# Redesigning an antibody against a DUF2171 domain-containing protein

The target is a DUF2171 domain-containing protein from the Terrabacteria group.

Target sequence: MFDDETPVAWQAVPRHAPVVASDGTEIGTAESILGDEAEDIFHGVAVKLSDDGKTVEIAAARIKKMTKQHIVTDLTPDDAKVLPLYRAS

Starting antibody Fv, each chain numbered sequentially: VH: EVQLVESGGGLVQPGGSLRLSCVASGFTFSDYQMNWVRQAPGKGLEWLSYINPEGSRIYYADSVKGRFTISRDNAKNSMYLQMNSLRAEDTAVYYCVREDLLKDRRIYTWHMASWGQGTLVTVSS VL: DIVMTQSPLSLPVTPGEPASISCRSSQSLLSDIGNELDWYLQKPGQSPQLLIYLVSNRFSGVPDRFSGSGSGTDFTLKISRVEAEDVGVYYCMQELGDPTFGQGTRLEIK

The predicted pose of the binder on its target:
Amino acid sequence: MFDDETPVAWQAVPRHAPVVASDGTEIGTAESILGDEAEDIFHGVAVKLSDDGKTVEIAAARIKKMTKQHIVTDLTPDDAKVLPLYRAS
Amino acid sequence: EVQLVESGGGLVQPGGSLRLSCVASGFTFSDYQMNWVRQAPGKGLEWLSYINPEGSRIYYADSVKGRFTISRDNAKNSMYLQMNSLRAEDTAVYYCVREDLLKDRRIYTWHMASWGQGTLVTVSS
Amino acid sequence: DIVMTQSPLSLPVTPGEPASISCRSSQSLLSDIGNELDWYLQKPGQSPQLLIYLVSNRFSGVPDRFSGSGSGTDFTLKISRVEAEDVGVYYCMQELGDPTFGQGTRLEIK
Repeated sequence: MFDDETPVAWQAVPRHAPVVASDGTEIGTAESILGDEAEDIFHGVAVKLSDDGKTVEIAAARIKKMTKQHIVTDLTPDDAKVLPLYRAS
Repeated sequence: EVQLVESGGGLVQPGGSLRLSCVASGFTFSDYQMNWVRQAPGKGLEWLSYINPEGSRIYYADSVKGRFTISRDNAKNSMYLQMNSLRAEDTAVYYCVREDLLKDRRIYTWHMASWGQGTLVTVSS
Repeated sequence: DIVMTQSPLSLPVTPGEPASISCRSSQSLLSDIGNELDWYLQKPGQSPQLLIYLVSNRFSGVPDRFSGSGSGTDFTLKISRVEAEDVGVYYCMQELGDPTFGQGTRLEIK
């Protein structure tokens, strides 16, 4: 999926990048990146869901590809509805 | 080390057109989302337009929508602003701005942190 | 558009004294990510420079005499001890929607 797009590391993901489910359905947009640059660790993405505008956390383990245009997950659209709400700390 | 250099400003008649350029160096331009911001003489700052790294997502302020077109050429490390149907109120210094990904505790968010020197556009009869 | 209103618009300060600049937004800037409010400084003859992001985070190279606070619609930039190099125009900016800037606060040494 999106194999013709340039892959990027998490540090180069653009603002509001579309986040897609495993079937290519857009489920939301990236609002912030979770990580630790000093340790070079990517933890995940805070995603504002298209359905209800709530922000959820998608763990790095569920993110399969990041490109200059998209964040691709292994989630189904229904999986996104039961993700933990993101809390700023 | 990060440098953004605007050019293409000048004097133009109302209803005329100009094309501004921004040439980037000191970083991988194709990884960064970019903005245009302007400042009328003696006035405050006004955001105009945004473009994502690949040029597929573009936004405009209402004040310029339909008259201005942002674009980029990543092979030339350059961003452009095509300005058509210019008006006196478009007289300003135009800045090329890179967004940086900055840390707040455990999250990273994007902020307009790298600015060029600006290029002056004067729209006058 | 979210309207950003700064006060005062002109701020003469004696060197070594504190300064405080207020910024008020027409609606809450709080999102799930936090309050989306940044501060910029434009020194005379220079381009704007990022000073504070997300209310209270100092950008790289910004002295610790600068601090930001606030939430919702009311935000404050403080300089604990003004120095000559702090002269310029200070802008608040919101990024909850399309970016909009306050009208600026001109800080001068008197």

All structures and outcomes here are model predictions, untested by experiment.

## Step 1: What do two phenylalanines do in CDR-H3?

The replacements are heavy-chain I107F and W110F. Ile107 touches target Ser32, Leu34 and Tyr86. Trp110 lies against target residues 13–15 and 31–33, hydrogen bonding to Val13 and Arg15.

Prediction: Affinity falls, and no reliable binding pose emerges. Phenylalanine lacks tryptophan's breadth and ring NH, which may matter, though either replacement could be responsible.

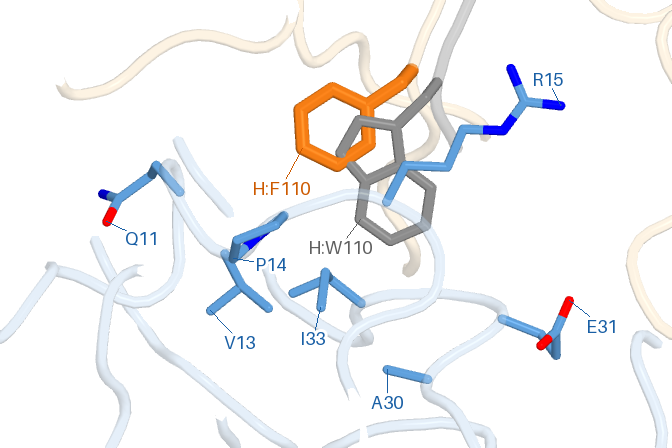
Heavy-chain W110F near target Val13, Pro14, Arg15 and Ile33, with the old side chain gray, the new one orange and the target blue. Throughout, dashed lines are the polar contacts of just the one model drawn; the discussion ignores those that don't recur across predictions.

## Step 2: How does proline fare in CDR-H1?

Heavy-chain D31P replaces an aspartate that touches target Ala12 and forms a salt bridge with target Lys68.

Prediction: Affinity falls, with the model unsure where the antibody sits. Proline offers the lysine no polar side chain and may distort the loop.

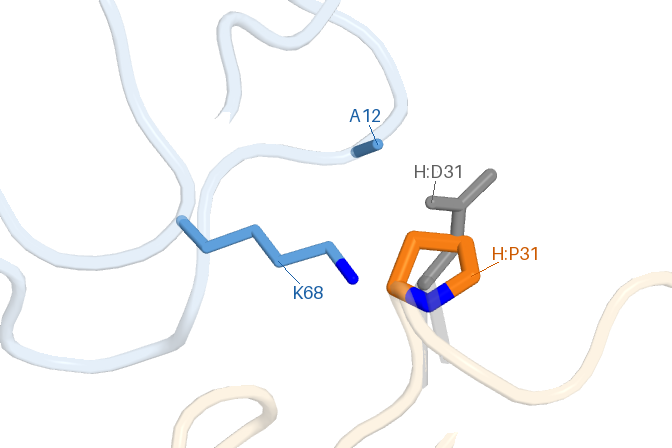
Heavy-chain D31P with target Ala12 and Lys68.

## Step 3: What comes of reworking CDR-H1 and CDR-H3 together?

This step combines heavy-chain Q33D, K103S and Y108I. On the target, Gln33 contacts Pro14 and Arg15, while Lys103 grazes Asp36. Tyr108 touches target Trp10, Gly35 and Glu37 and pairs backbones with Ile33.

Prediction: Affinity rises sharply, making this the template. Asp33 keeps the glutamine's contacts and puts negative charge near target Arg15. Ile108 retains the backbone pairing and packs against target Trp10, Ile33 and Gly35, while Ser103 takes over hydrogen bonding to target Glu37. Heavy-chain Tyr50 and Tyr59 also reach target His16. Charge and fit may both help, but the credit is shared.

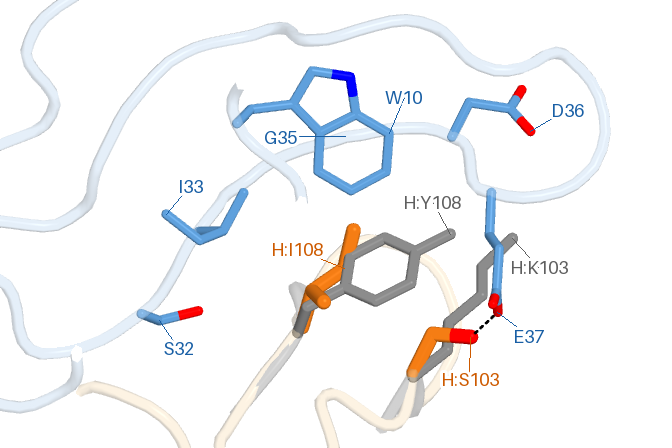
Heavy-chain Y108I and K103S with target Trp10, Ile33, Gly35 and Glu37.

## Step 4: How do two new aromatics and an aspartate fare?

The replacements are heavy-chain Y59W and R106F, plus light-chain G34D. Tyr59 rests on target His16, and Gly34 skims target Ala88. Arg106 touches target Leu34, pairs backbones with Gly35 and forms a salt bridge with Glu57.

Prediction: This combination lowers affinity. Trp59 still meets target His16, and Asp34 finds no lasting partner. Phe106 keeps the backbone bond but loses target Leu34 and the salt bridge, a plausible cost.

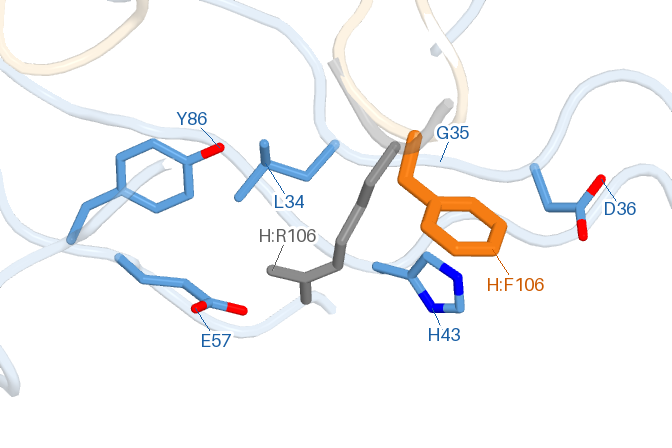
Heavy-chain R106F with target Leu34, Gly35, Asp36 and Glu57.

## Step 5: Does size matter at heavy-chain position 52?

Heavy-chain N52S shortens an asparagine that only brushes target Lys68 and Gln69.

Prediction: Affinity rises, and Ser52 joins the template. It makes no steady target contact, but heavy-chain Glu54 gains a salt bridge with target Lys68. The benefit is probably indirect, perhaps through how the loop settles.

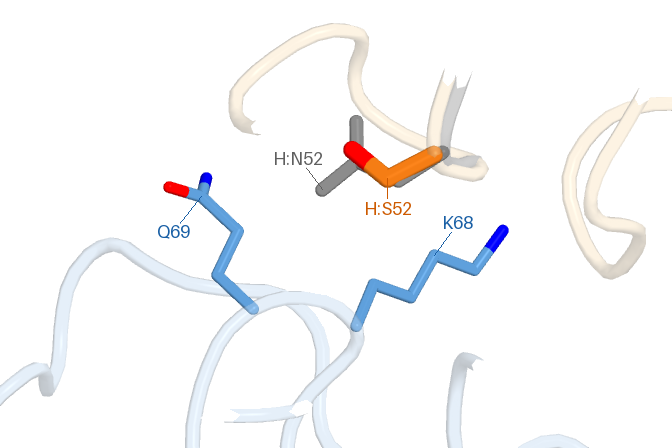
Heavy-chain N52S with target Lys68 and Gln69.

## Step 6: What does leucine do at positions 54 and 107?

Heavy-chain E54L removes that salt bridge, replacing a residue that also rests on target Lys68 and Gln69. Heavy-chain I107L reshapes a side chain touching target Tyr86.

Prediction: Up goes affinity, and both leucines carry forward. Each keeps its predecessor's packing partners, and heavy-chain Leu101 gains target Trp10. Leu54 may suit the hydrocarbon stretches of the target's lysine and glutamine, though its effect cannot be separated from Leu107's.

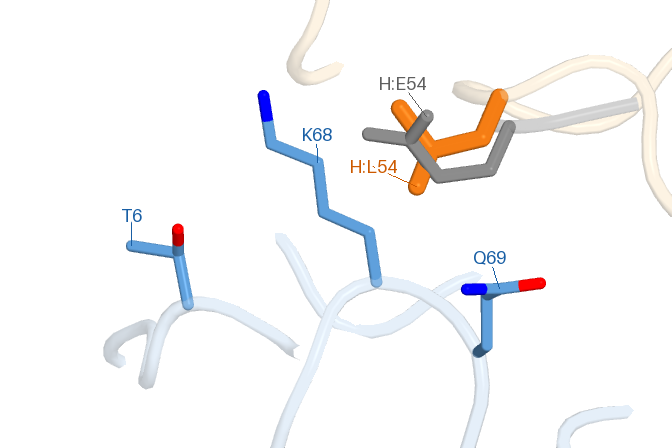
Heavy-chain E54L with target Lys68 and Gln69.

## Step 7: What if two light-chain acids become neutral?

The replacements are light-chain D32N and E95Y. Asp32 hydrogen bonds to both backbone and side chain of target Thr55, while Glu95 forms a salt bridge with target Arg15.

Prediction: Affinity falls. Asn32 loses the bond to the threonine's backbone, and Tyr95 has no stable target contact. Either loss could explain the drop.

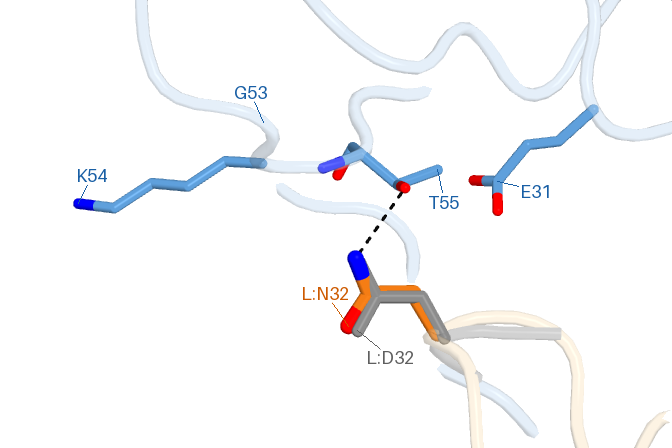
Light-chain D32N with target Glu31, Lys54 and Thr55.

## Step 8: How do a methionine and two basic residues fit?

This step makes heavy-chain Y50M, R105K and I108R. Tyr50 bonds to the target's Arg15 backbone and touches His16, while Arg105 grazes target Gly35. Ile108 sits against target Trp10, Ile33 and Gly35.

Prediction: Affinity falls steeply, leaving no trustworthy pose. Arginine may be ill suited to the nonpolar patch around position 108, and methionine lacks tyrosine's hydroxyl, but neither explanation is isolated.

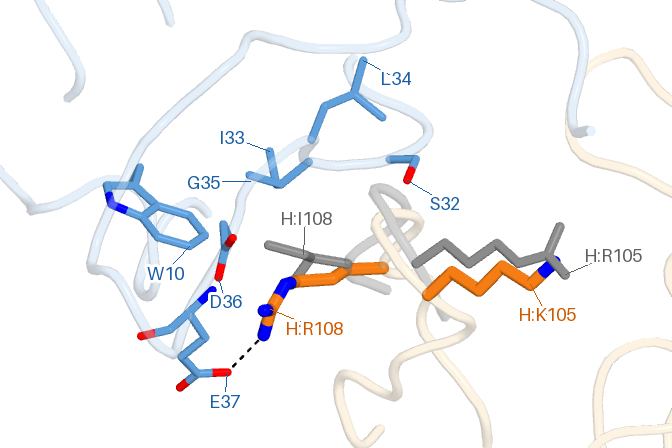
Heavy-chain I108R and R105K with target Trp10, Ile33, Gly35 and Glu37.

## Step 9: What do larger side chains do in CDR-H2?

The pair is heavy-chain L54F and S56N. Leu54 touches target Lys68 and Gln69, and Ser56 barely reaches the latter.

Prediction: The pair lowers affinity. Asn56 gains a hydrogen bond to target Gln69, but Phe54 loses target Lys68, and CDR-H3 gives up contacts with target Trp10 and Glu37. The rigid ring may fit less well than leucine.

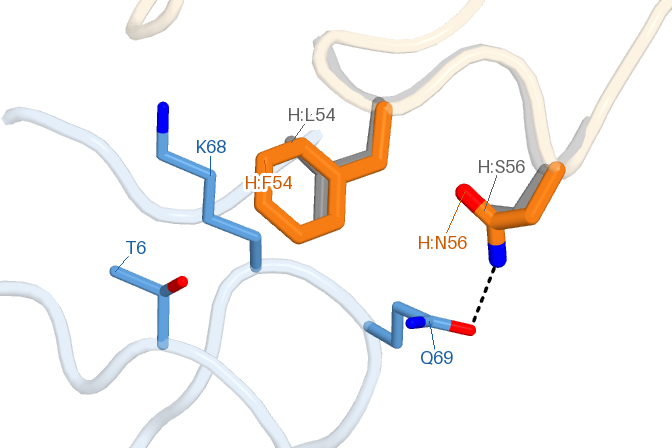
Heavy-chain L54F and S56N with target Lys68 and Gln69.

## Step 10: What does a methyl group add at position 56?

Heavy-chain S56T alone alters the serine at the fringe of target Gln69.

Prediction: Affinity holds about steady, so the template keeps serine. Thr56 packs against and hydrogen bonds to target Gln69, but that bond may merely replace one to water.

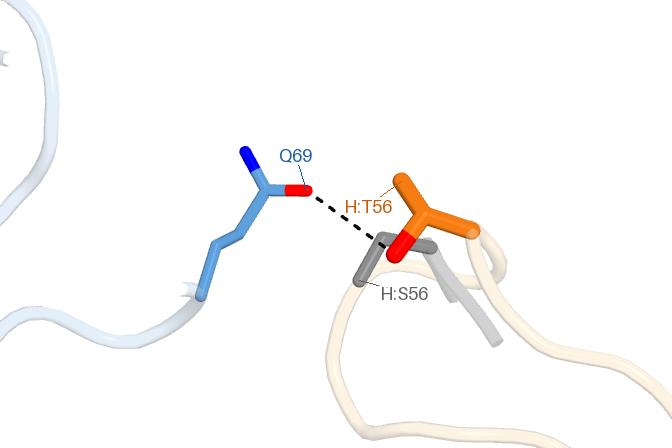
Heavy-chain S56T with target Gln69.

## Step 11: How do an arginine and two tyrosines fare?

Heavy-chain L107R and I108Y accompany light-chain E95Y. On the target, Leu107 touches Tyr86, Ile108 meets Trp10, Ile33 and Gly35, and Glu95 pairs with Arg15.

Prediction: Affinity falls. Arg107 trades target Tyr86 for Ser32, Leu34 and Ala88. The restored Tyr108 reaches target Glu37 as heavy-chain Ser103 loses it, suggesting competition. Tyr95 again forfeits the salt bridge, another possible cause.

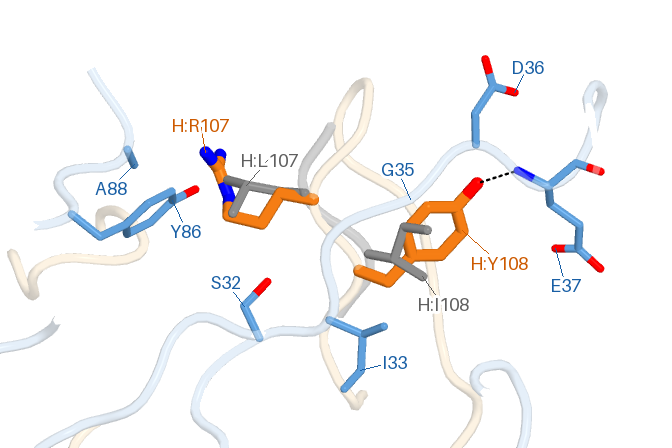
Heavy-chain I108Y and L107R with target Ser32, Ile33, Glu37 and Tyr86.

## Step 12: What happens when two acids become amides?

The replacements are heavy-chain D31N and light-chain E36Q. Asp31 touches target Ala12 and forms a salt bridge with Lys68, while Glu36 only skims target Arg15.

Prediction: Affinity rises, and both enter the template. Asn31 keeps target Ala12 and now hydrogen bonds to Lys68, while Gln36 has no steady target partner. Heavy-chain Arg106 gains a bond to target His43. Shedding negative charge may help against this acidic target, though neither replacement is tested alone.

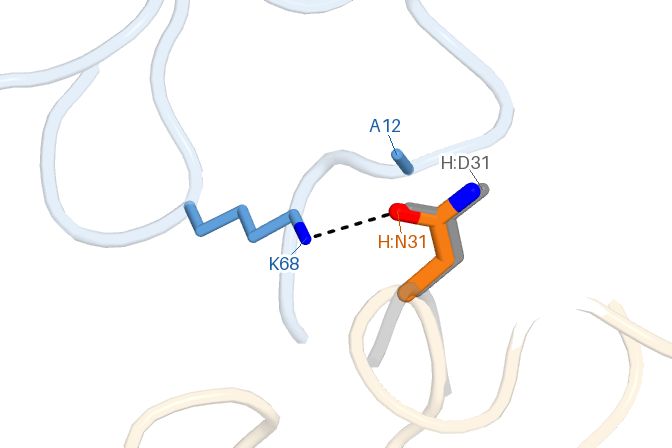
Heavy-chain D31N with target Ala12 and Lys68.

## Step 13: What if one residue grows and another shrinks?

Heavy-chain S30W replaces a serine hydrogen bonded to target Lys68 through both backbone and side chain. Heavy-chain R106T replaces the arginine contacting target Leu34, Gly35, His43 and Glu57.

Prediction: Down goes affinity. Trp30 swaps the side-chain bond for packing, and Thr106 keeps only the backbone bond to target Gly35. As in step 4, losing arginine's reach and charge is a likely contributor.

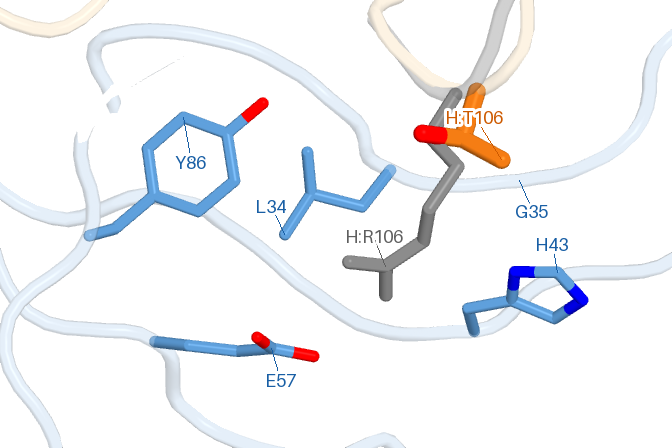
Heavy-chain R106T with target Leu34, Gly35, His43 and Glu57.

## Step 14: How do glycine, valine and leucine fare together?

This step combines heavy-chain Y59G and L107V with light-chain D32L. Tyr59 touches target His16, and Leu107 touches target Tyr86. Asp32 bonds to target Thr55 and pairs backbones with Ala88.

Prediction: Affinity falls sharply. Gly59 loses its contact, and Val107 only grazes the target. Leu32 packs against target Thr55, Leu85 and Tyr86 but no longer bonds to the threonine. These losses probably add up, outweighing new polar contacts elsewhere.

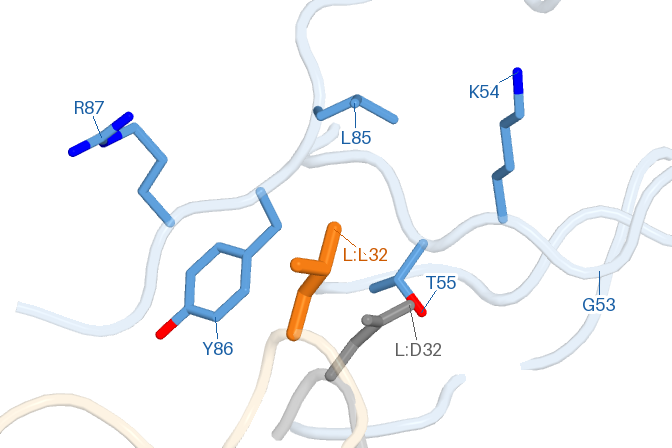
Light-chain D32L with target Thr55, Leu85 and Tyr86.

## Step 15: How does tyrosine fare at position 31?

Heavy-chain N31Y replaces the asparagine that touches target Ala12 and hydrogen bonds to Lys68.

Prediction: Affinity falls. Tyr31 touches both target residues but loses the hydrogen bond, and heavy-chain Ser30 loses its backbone bond to the same lysine. The ring probably crowds a site better suited to small polar residues.

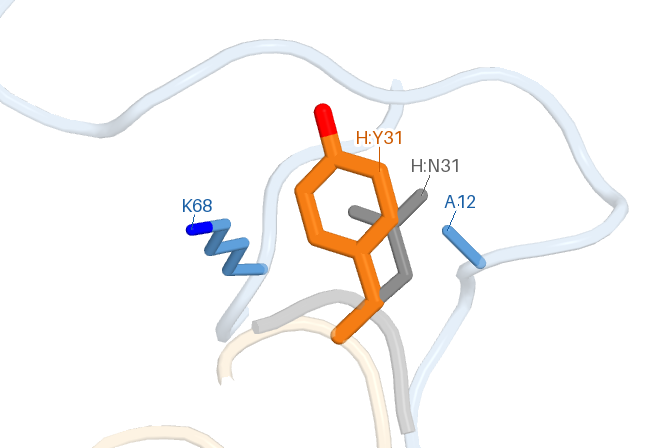
Heavy-chain N31Y with target Ala12 and Lys68.

## The best design

The step 12 template is best overall, with a confidently modelled interface and far higher predicted affinity than the start. It carries heavy-chain D31N, Q33D, N52S, E54L, K103S, I107L and Y108I, plus light-chain E36Q.

Final sequence: VH: EVQLVESGGGLVQPGGSLRLSCVASGFTFSNYDMNWVRQAPGKGLEWLSYISPLGSRIYYADSVKGRFTISRDNAKNSMYLQMNSLRAEDTAVYYCVREDLLSDRRLITWHMASWGQGTLVTVSS VL: DIVMTQSPLSLPVTPGEPASISCRSSQSLLSDIGNQLDWYLQKPGQSPQLLIYLVSNRFSGVPDRFSGSGSGTDFTLKISRVEAEDVGVYYCMQELGDPTFGQGTRLEIK

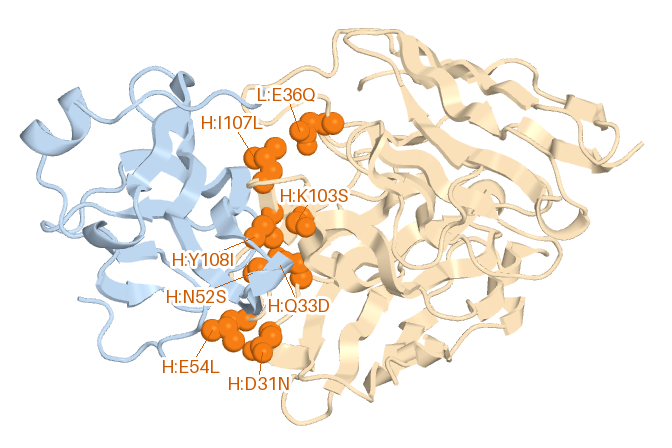
The final complex, with the target pale blue, the antibody pale orange and side chains that differ from the start as orange spheres.

## What this target wants

The predictions favor a CDR-H3 that pairs backbones with target Ile33 and Gly35 and presents well-fitted hydrophobic side chains: heavy-chain Leu107 against target Tyr86, Ile108 against target Trp10 and Ile33, and Trp110 across target residues 13–15. Nearby, they favor heavy-chain Arg106 for target Glu57 and His43, and a small polar Ser103 for target Glu37.

Target Arg15 is best served in these models by acids, including heavy-chain Asp33 and Glu99 and light-chain Glu95. Target His16 takes aromatic packing from heavy-chain Tyr50 and Tyr59, and target Thr55 takes hydrogen bonds from light-chain Asp32. Around target Lys68, the preference is for small polar heavy-chain residues at 30, 31 and 52, with leucine at 54.

The predictions argue against proline or tyrosine at heavy-chain 31. More tentatively, since these replacements come in groups, they disfavor arginine at heavy-chain 107 or 108, phenylalanine at 54, 107 or 110, and giving up heavy-chain Arg106 or light-chain Asp32 and Glu95.